Researcher: The target is Protein FAM33A from Caerostris: MYKNRKRNFQHLVQLIEEIESTFLYASNSFDCLRQELNAHTSLDPEKLTACDCRVREQDSKTLLKVLQEHRKMTEELKELCKMIVCEVKDYNHPALLNRQKDINLKITELLDNLSHEELQVDQYQIKLFRQISSTIAKSE

The starting binder is a nanobody: EVQLVESGGGLVQAGGSLRLSCVASGITVDEDLMAWYRQPPGNERDWVATIFKSLKFYADSVKGRFTVSRDNAKNTLYLQMNSLEPEDTATYYCWDGENDIWGQGTLVTVSS

Predicted structure:
């Protein structure tokens, strides 16, 4: 017996619930990561030694990689949420349609926030590099 | 000539483990939305697990016991089933949602 293209309604509800649960976990993980990023970038590189700047530059690379992994997984979640939109609309169930729209908006906002934090870390890395270069030049 | 072929089903005692395989041919299933479904005898087909890229989702009844995974080099989807219960007795189907293709199914029987 072949099931053509349409998932049953109960499966669609369960999949939306799993997307919502995964988003909540991702959002909470980002909040923790953002706190760590804020603490990391709070120190002005101009007030750090070249040794401290080198250590923070390595820490920044690690944090950026974690951010990029979070963003990639969140992008995958958005793609999945988009892929089910036609099925959600076909059932024409107002509560389910609203849930899909709400979670899609929330995922998009998280992606924007992740991209913003990536930019902040990139900019901080540039400041660290400039400070290292400046300190070396002055000591020579 | 596109098909999905499940294997690895059989008879197992409650508490045992089994790994199902779903081999795709004629298509590449890398990163595809794919899922496992099961149809208990005399009942409707139920969703078990979904994989999309790195994301994995499970029905409440199998969470913590089943793991879905994919080996892109072998073009194969897996379902690792641990701590099997008699209620897991069903024909298990592999589905590729990108191409809307189903396998023929593999029977899993869990005895008490």
């Amino acid at each position: 017996m072949y099931k053509n293209r349409k998932r049953n309604f109960q499966h669609l509800v369960q999949l939306i619930e799993e997307i919502e649960s995964t988003f909540l976990y991702a959002s909470n993980s980002f909040d923790c990561l953002r706190q760590e990023l804020n603490a990391h970038t709070s120190l002005d590189p101009e007030k750090l030694t070249a040794c401290d700047c080198r250590v923070r530059e390595q820490d920044s690379k690690t944090l950026l990689k974690v951010l990029q992994e979070h963003r990639k997984m969140t992008e995958e979640l958005k793609e999945l949420c988009k892929m089910i939109v036609c099925e959600v609309k076909d059932y024409n169930h107002p509560a389910l349609l609203n849930r899909q729209k709400d979670i899609n908006l929330k995922i998009t906002e998280l992606l924007d926030n992740l991209s913003h934090e990536e930019l902040q870390v990139d900019q901080y890395q540039i400041k660290l590099f400039r400070q290292i270069s400046s300190t070396i030049a002055k000591s020579e | 000539e596109v098909q999905l072929v499940e294997s690895g089903g059989g008879l197992v005692q409650a508490g045992g483990s089994l790994r199902l395989s779903c081999v795709a041919s004629g298509i590449t299933v890398d990163e595809d939305l794919m899922a496992w479904y099961r149809q208990p005898p005399g009942n409707e087909r139920d969703w078990v697990a979904t994989i999309f890229k790195s994301l994995k989702f499970y029905a409440d009844s199998v969470k913590g016991r089943f793991t879905v995974s994919r080996d892109n080099a072998k073009n194969t989807l897996y379902l690792q089933m641990n701590s099997l219960e008699p209620e897991d007795t069903a024909t298990y189907y592999c589905w590729d949602g990108e191409n809307d293709i189903w396998g023929q199914g593999t029977l899993v029987t869990v005895s008490s």

Where does it sit?

Modeller: On a mostly helical site. Binder F52, L55 and F57 in CDR2 cover a hydrophobic patch made of target L15, L77, L80 and M83, bordered by acidic E18, E76 and E79. The framework meets target H11, Q14 and E18, and CDR3 lies near target R7. Numbering is sequential along each chain, not an antibody scheme. Every structure and every shift in binding here is a prediction, not a measurement.

Researcher: The first step changes the binder's L to K at position 33, F to W at 57 and Y to W at 58. What happens?

Modeller: L33 rests on target L80 and M83, F57 on target L15, E18 and L80, and Y58 grazes target E18. Predicted affinity falls sharply, so the starting design remains the template, the best so far. No reliable pose emerges. Charge or bulk beside the patch may be responsible.

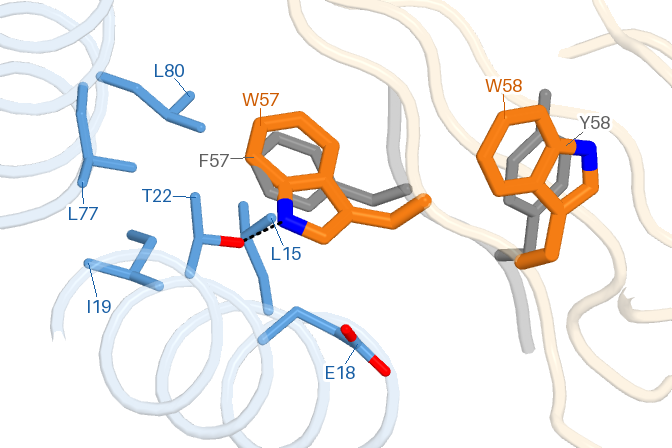
F to W at 57 and Y to W at 58, with old side chains gray, new ones orange and target residues, including L15, E18 and L80, blue. Dashes in these pictures mark polar contacts in a single prediction; the text goes by what most predictions agree on, which may be fewer bonds.

Researcher: What about L to Q at position 33, with G to S at 97?

Modeller: L33, in CDR1, touches target L80 and M83, while G97, in CDR3, has no steady partner. Predicted affinity rises greatly, and this becomes the template. Q33 keeps target L80 and hydrogen bonds to target R7, which S97 just brushes. A neutral amide may suit this boundary between polar and hydrophobic surface, though neither edit is tested alone.

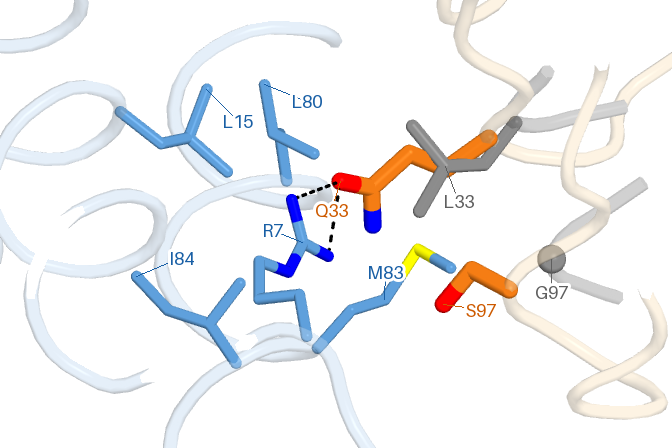
L to Q at 33 and G to S at 97, with target R7, L80 and M83.

Researcher: And F to R at position 52, with L to D at 55?

Modeller: F52 lies against target E76, E79, L80 and M83, and L55 against target E76 and L77. There is a large fall in predicted affinity, and the template stays. The variant cannot be placed reliably. Burying charges on the patch is probably costly, and target E76 may repel the aspartate.

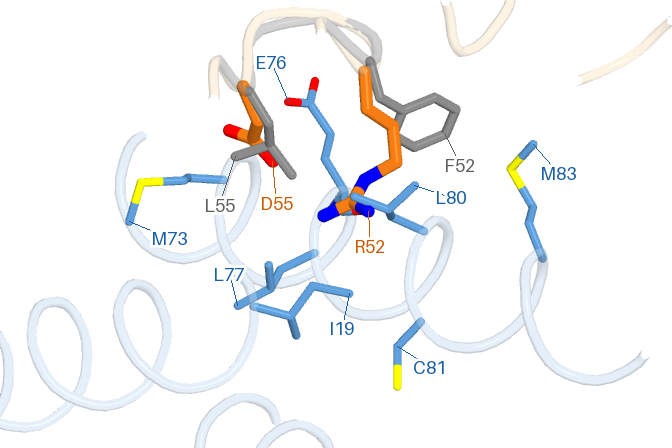
F to R at 52 and L to D at 55, laid onto the template's pose beside target E76, L77 and L80.

Researcher: Suppose we take F to Y at position 52, L to I at 55 and F to L at 57.

Modeller: F52 and L55 have those same partners, and F57 touches target L15, E18 and L80. Predicted affinity rises, and all three edits enter the template. Y52 retains the ring's contacts and adds a hydrogen bond to target E79. I55 additionally reaches target M73 and L80. L57 gives up target L15, which binder W47 picks up. The set plausibly preserves hydrophobic cover while engaging the acidic rim, but the credit cannot be divided.

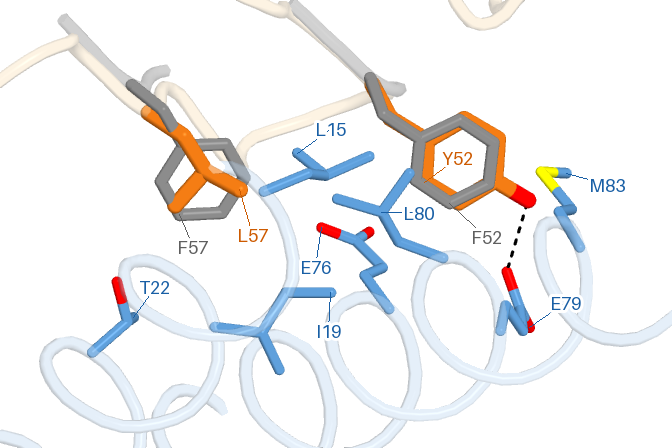
F to Y at 52 and F to L at 57, with target L15, E79, L80 and M83.

Researcher: What does E to D at position 98 do?

Modeller: E98, in CDR3, only skims target M83. Predicted affinity is essentially unchanged, so the template keeps E98. D98 skims the same residue, suggesting that the acid's length matters little at this edge.

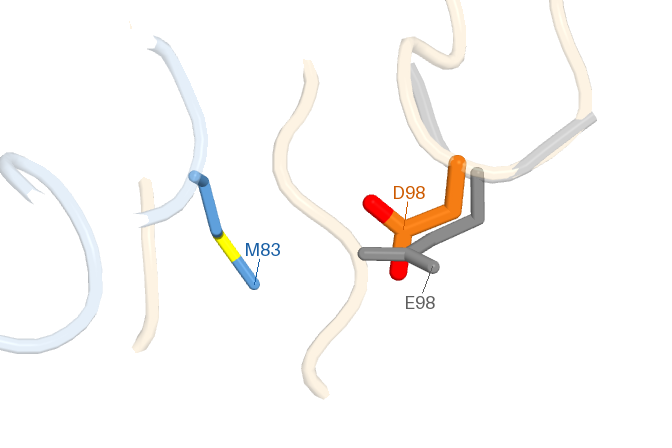
E to D at 98, with target M83.

Researcher: Next is S to G at position 54, with L to I at 57.

Modeller: S54 hydrogen bonds to target E76 through both backbone and side chain, and L57 touches target E18 and L80. Predicted affinity falls steeply, and neither edit is kept. G54 holds only the backbone bond, while I57 meets target L15, E18 and I19. Losing the hydroxyl and loosening the loop could explain it, as could the altered packing at 57.

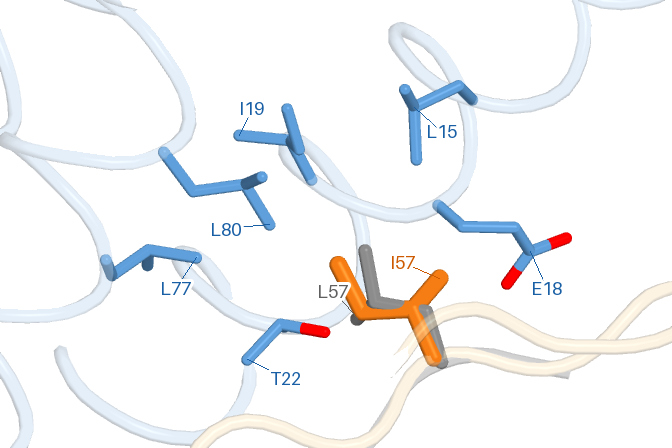
L to I at 57, with target L15, E18, I19 and L80.

Researcher: How about I to Y at position 55 alone?

Modeller: I55 nestles among target M73, E76, L77 and L80. This step brings a large fall in predicted affinity, so I55 stays. There is no dependable pose to inspect, but the ring may be too big for that space.

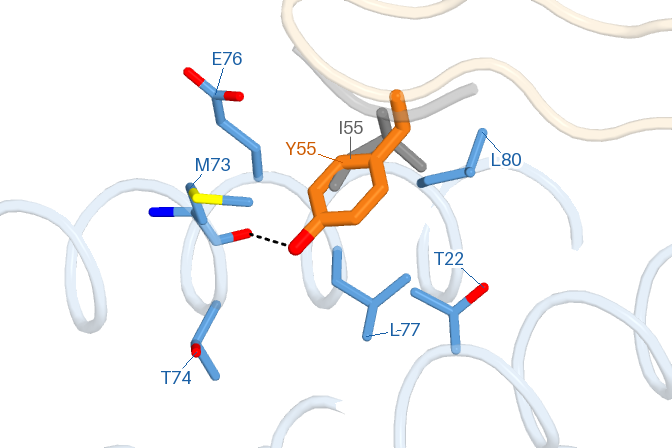
I to Y at 55, with target M73, E76, L77 and L80.

Researcher: And I to R at position 55, with D to Y at 100?

Modeller: I55 fills that same spot, while D100, in CDR3, has no steady contact in this template. Predicted affinity falls far, and both edits are dropped. The binder's placement is uncertain. Despite the nearby acids, arginine probably suits the target's leucines poorly, though Y100 may contribute.

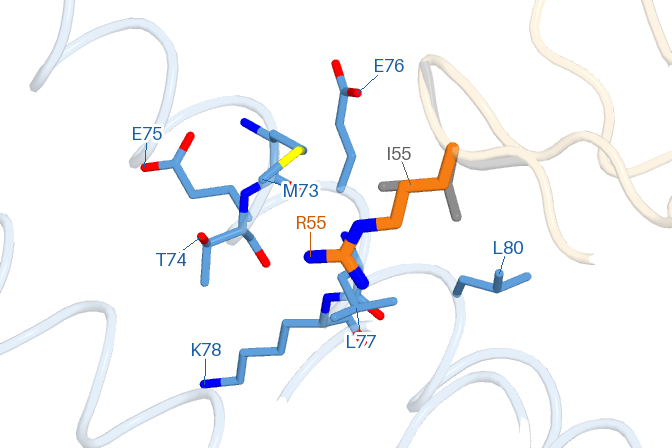
I to R at 55, laid onto the template's pose near target E76, L77 and L80.

Researcher: What follows from D to H at position 32?

Modeller: D32, in CDR1, makes no lasting contact with the target. Predicted affinity rises, and H32 joins the template. It has no steady partner either. Elsewhere, binder S97 gains a backbone hydrogen bond to target K6, while binder W47 loses target L15 and I55 loses target M73. These contacts do not clearly explain the gain, which may be indirect.

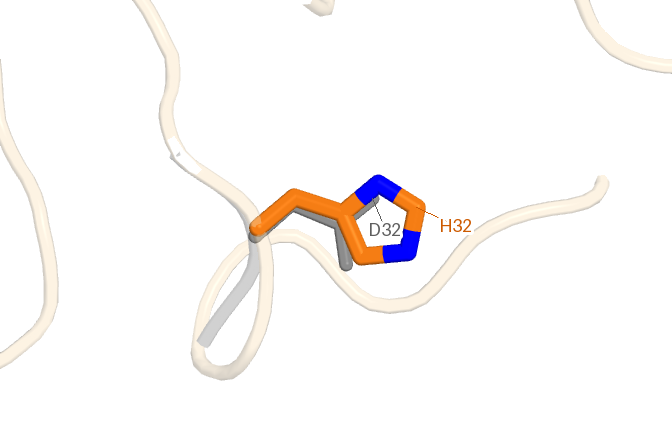
D to H at 32, with no target residue close enough to draw.

Researcher: Then Y to K at position 52?

Modeller: Y52 hydrogen bonds to target E79 and lies against it, L80 and M83. Predicted affinity falls heavily, leaving the template unchanged. No trustworthy pose results. Lysine could in principle pair with the acid, but probably cannot replace the ring's broad hydrophobic face.

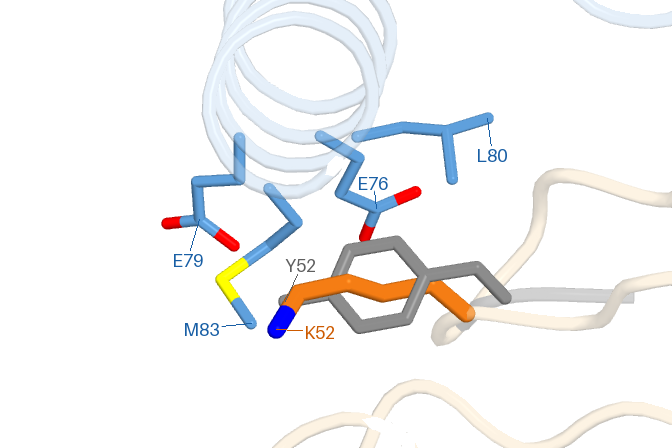
Y to K at 52, with target E76, E79, L80 and M83.

Researcher: What about Y to S at position 52, with L to F at 57?

Modeller: Y52 spans target E79, L80 and M83, and L57 now touches only target E18. The fall in predicted affinity is large, and the template stands. S52 hydrogen bonds to target E76 and keeps L80, while F57 meets target E18, I19, T22 and L80. The pose shifts, gaining some packing but breaking the hydrogen bonds from binder Q33 to target R7 and from binder R45 to target H11. The new contacts apparently cannot offset the losses.

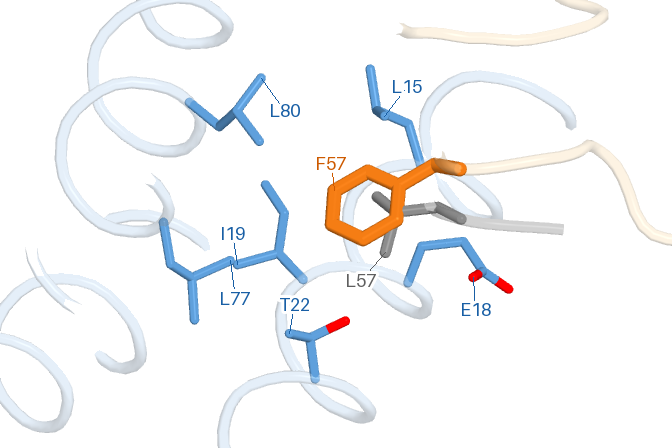
L to F at 57, with target E18, I19, T22 and L80.

Researcher: Take K to Y at position 53, L to W at 57 and W to D at 95.

Modeller: K53 touches target E76 and forms a salt bridge with E79, L57 meets target E18, and W95 leans on target K6 and R7. Predicted affinity falls sharply, and nothing carries forward. The pose is unresolved. The missing positive charge, crowding at 57 or lost CDR3 packing could each matter.

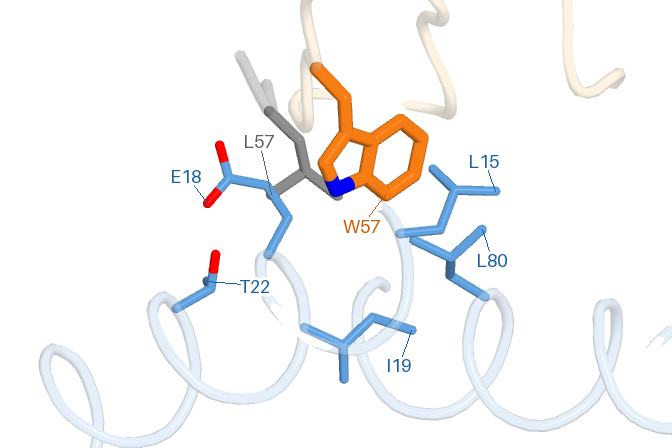
L to W at 57, with target L15, E18, I19 and L80.

Researcher: And Y to S at position 52, with S to T at 97?

Modeller: Y52 covers target E79, L80 and M83, and S97 has its backbone bond to target K6. Predicted affinity falls far below that of the template, which is retained. S52 again bonds to target E76, while T97 loses target K6 and merely grazes M83. The pose shifts, breaking the same bonds to target R7 and H11. Both shifted variants share S52, which suggests, without proving, that the ring steadies the binder.

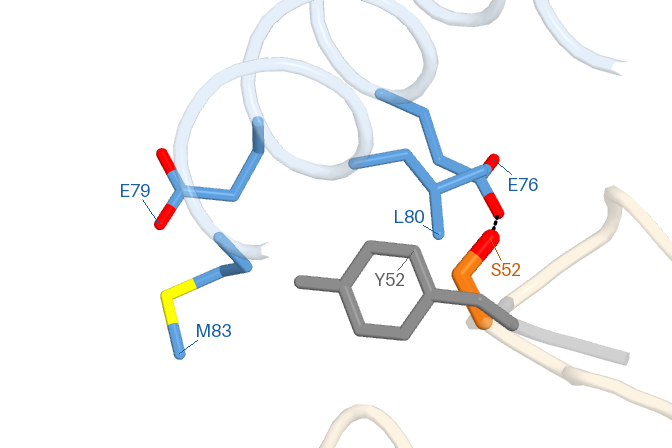
Y to S at 52, with target E76, E79, L80 and M83.

Researcher: How about I to F at position 55, with Y to W at 58?

Modeller: I55 touches target E76, L77 and L80, and Y58 hardly reaches target E18. Predicted affinity falls steeply, and both edits are discarded. The pose is unclear. As with tyrosine, a ring may overfill position 55, though W58 could share the blame.

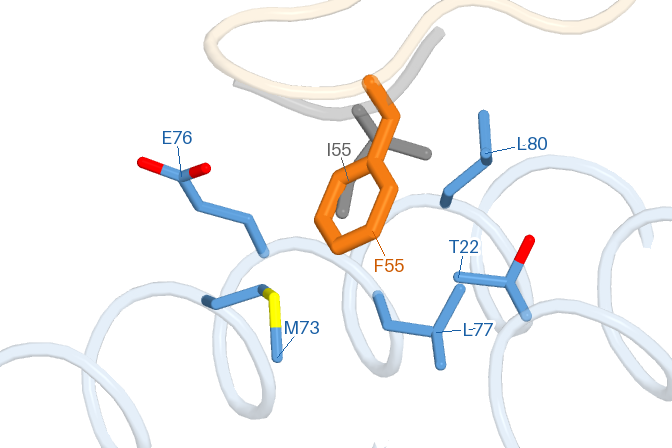
I to F at 55, with target M73, E76, L77 and L80.

Researcher: What does I to S at position 55 give?

Modeller: I55 sits against target E76, L77 and L80. Predicted affinity falls greatly, so isoleucine remains. No convincing pose appears. Serine is probably too small and polar to cover those leucines.

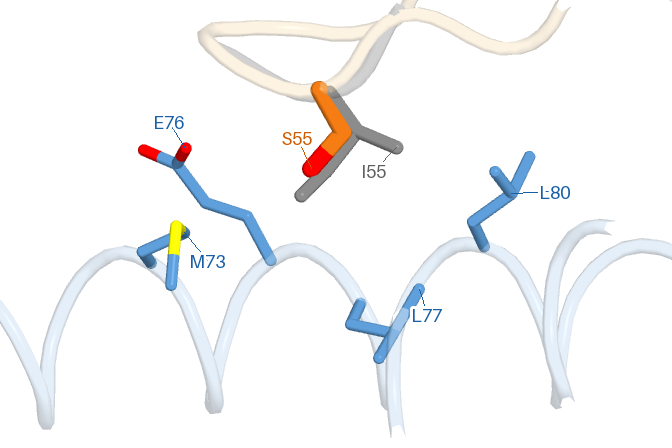
I to S at 55, laid onto the template's pose beside target M73, E76, L77 and L80.

Researcher: Which design is best overall?

Modeller: The template carrying H32, Q33, Y52, I55, L57 and S97, with predicted affinity far above the start: EVQLVESGGGLVQAGGSLRLSCVASGITVDEHQMAWYRQPPGNERDWVATIYKSIKLYADSVKGRFTVSRDNAKNTLYLQMNSLEPEDTATYYCWDSENDIWGQGTLVTVSS

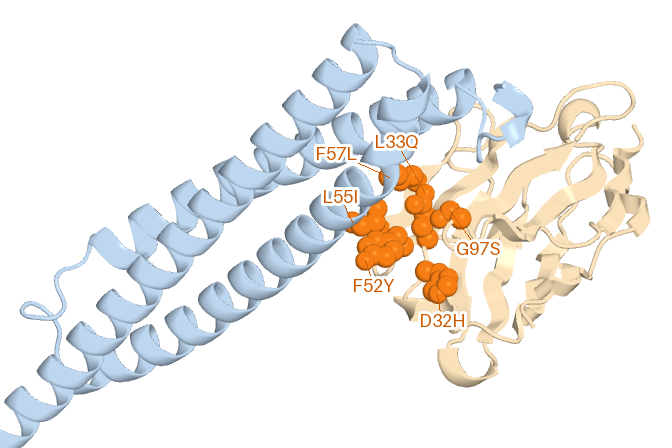
The final complex, with the target pale blue, the binder pale orange and side chains that differ from the start as orange spheres.

Researcher: So what does this target want from a binder?

Modeller: The predictions favor a CDR2 that covers the hydrophobic patch and bonds to its acidic rim. That means a ring at binder position 52 over target L80 and M83, and a medium aliphatic side chain at 55 against target L77 and L80. With less certainty, since the edits come in groups, they favor lysine at 53 for target E79, serine at 54 for target E76 and leucine at 57. The same caution applies to binder Q33, W95 and S97, which engage target K6 and R7. Histidine is preferred to aspartate at 32, for no clear reason. The predictions argue against charges or serine at 52 and 55, rings at 55, and possibly tryptophan at 57 or 58.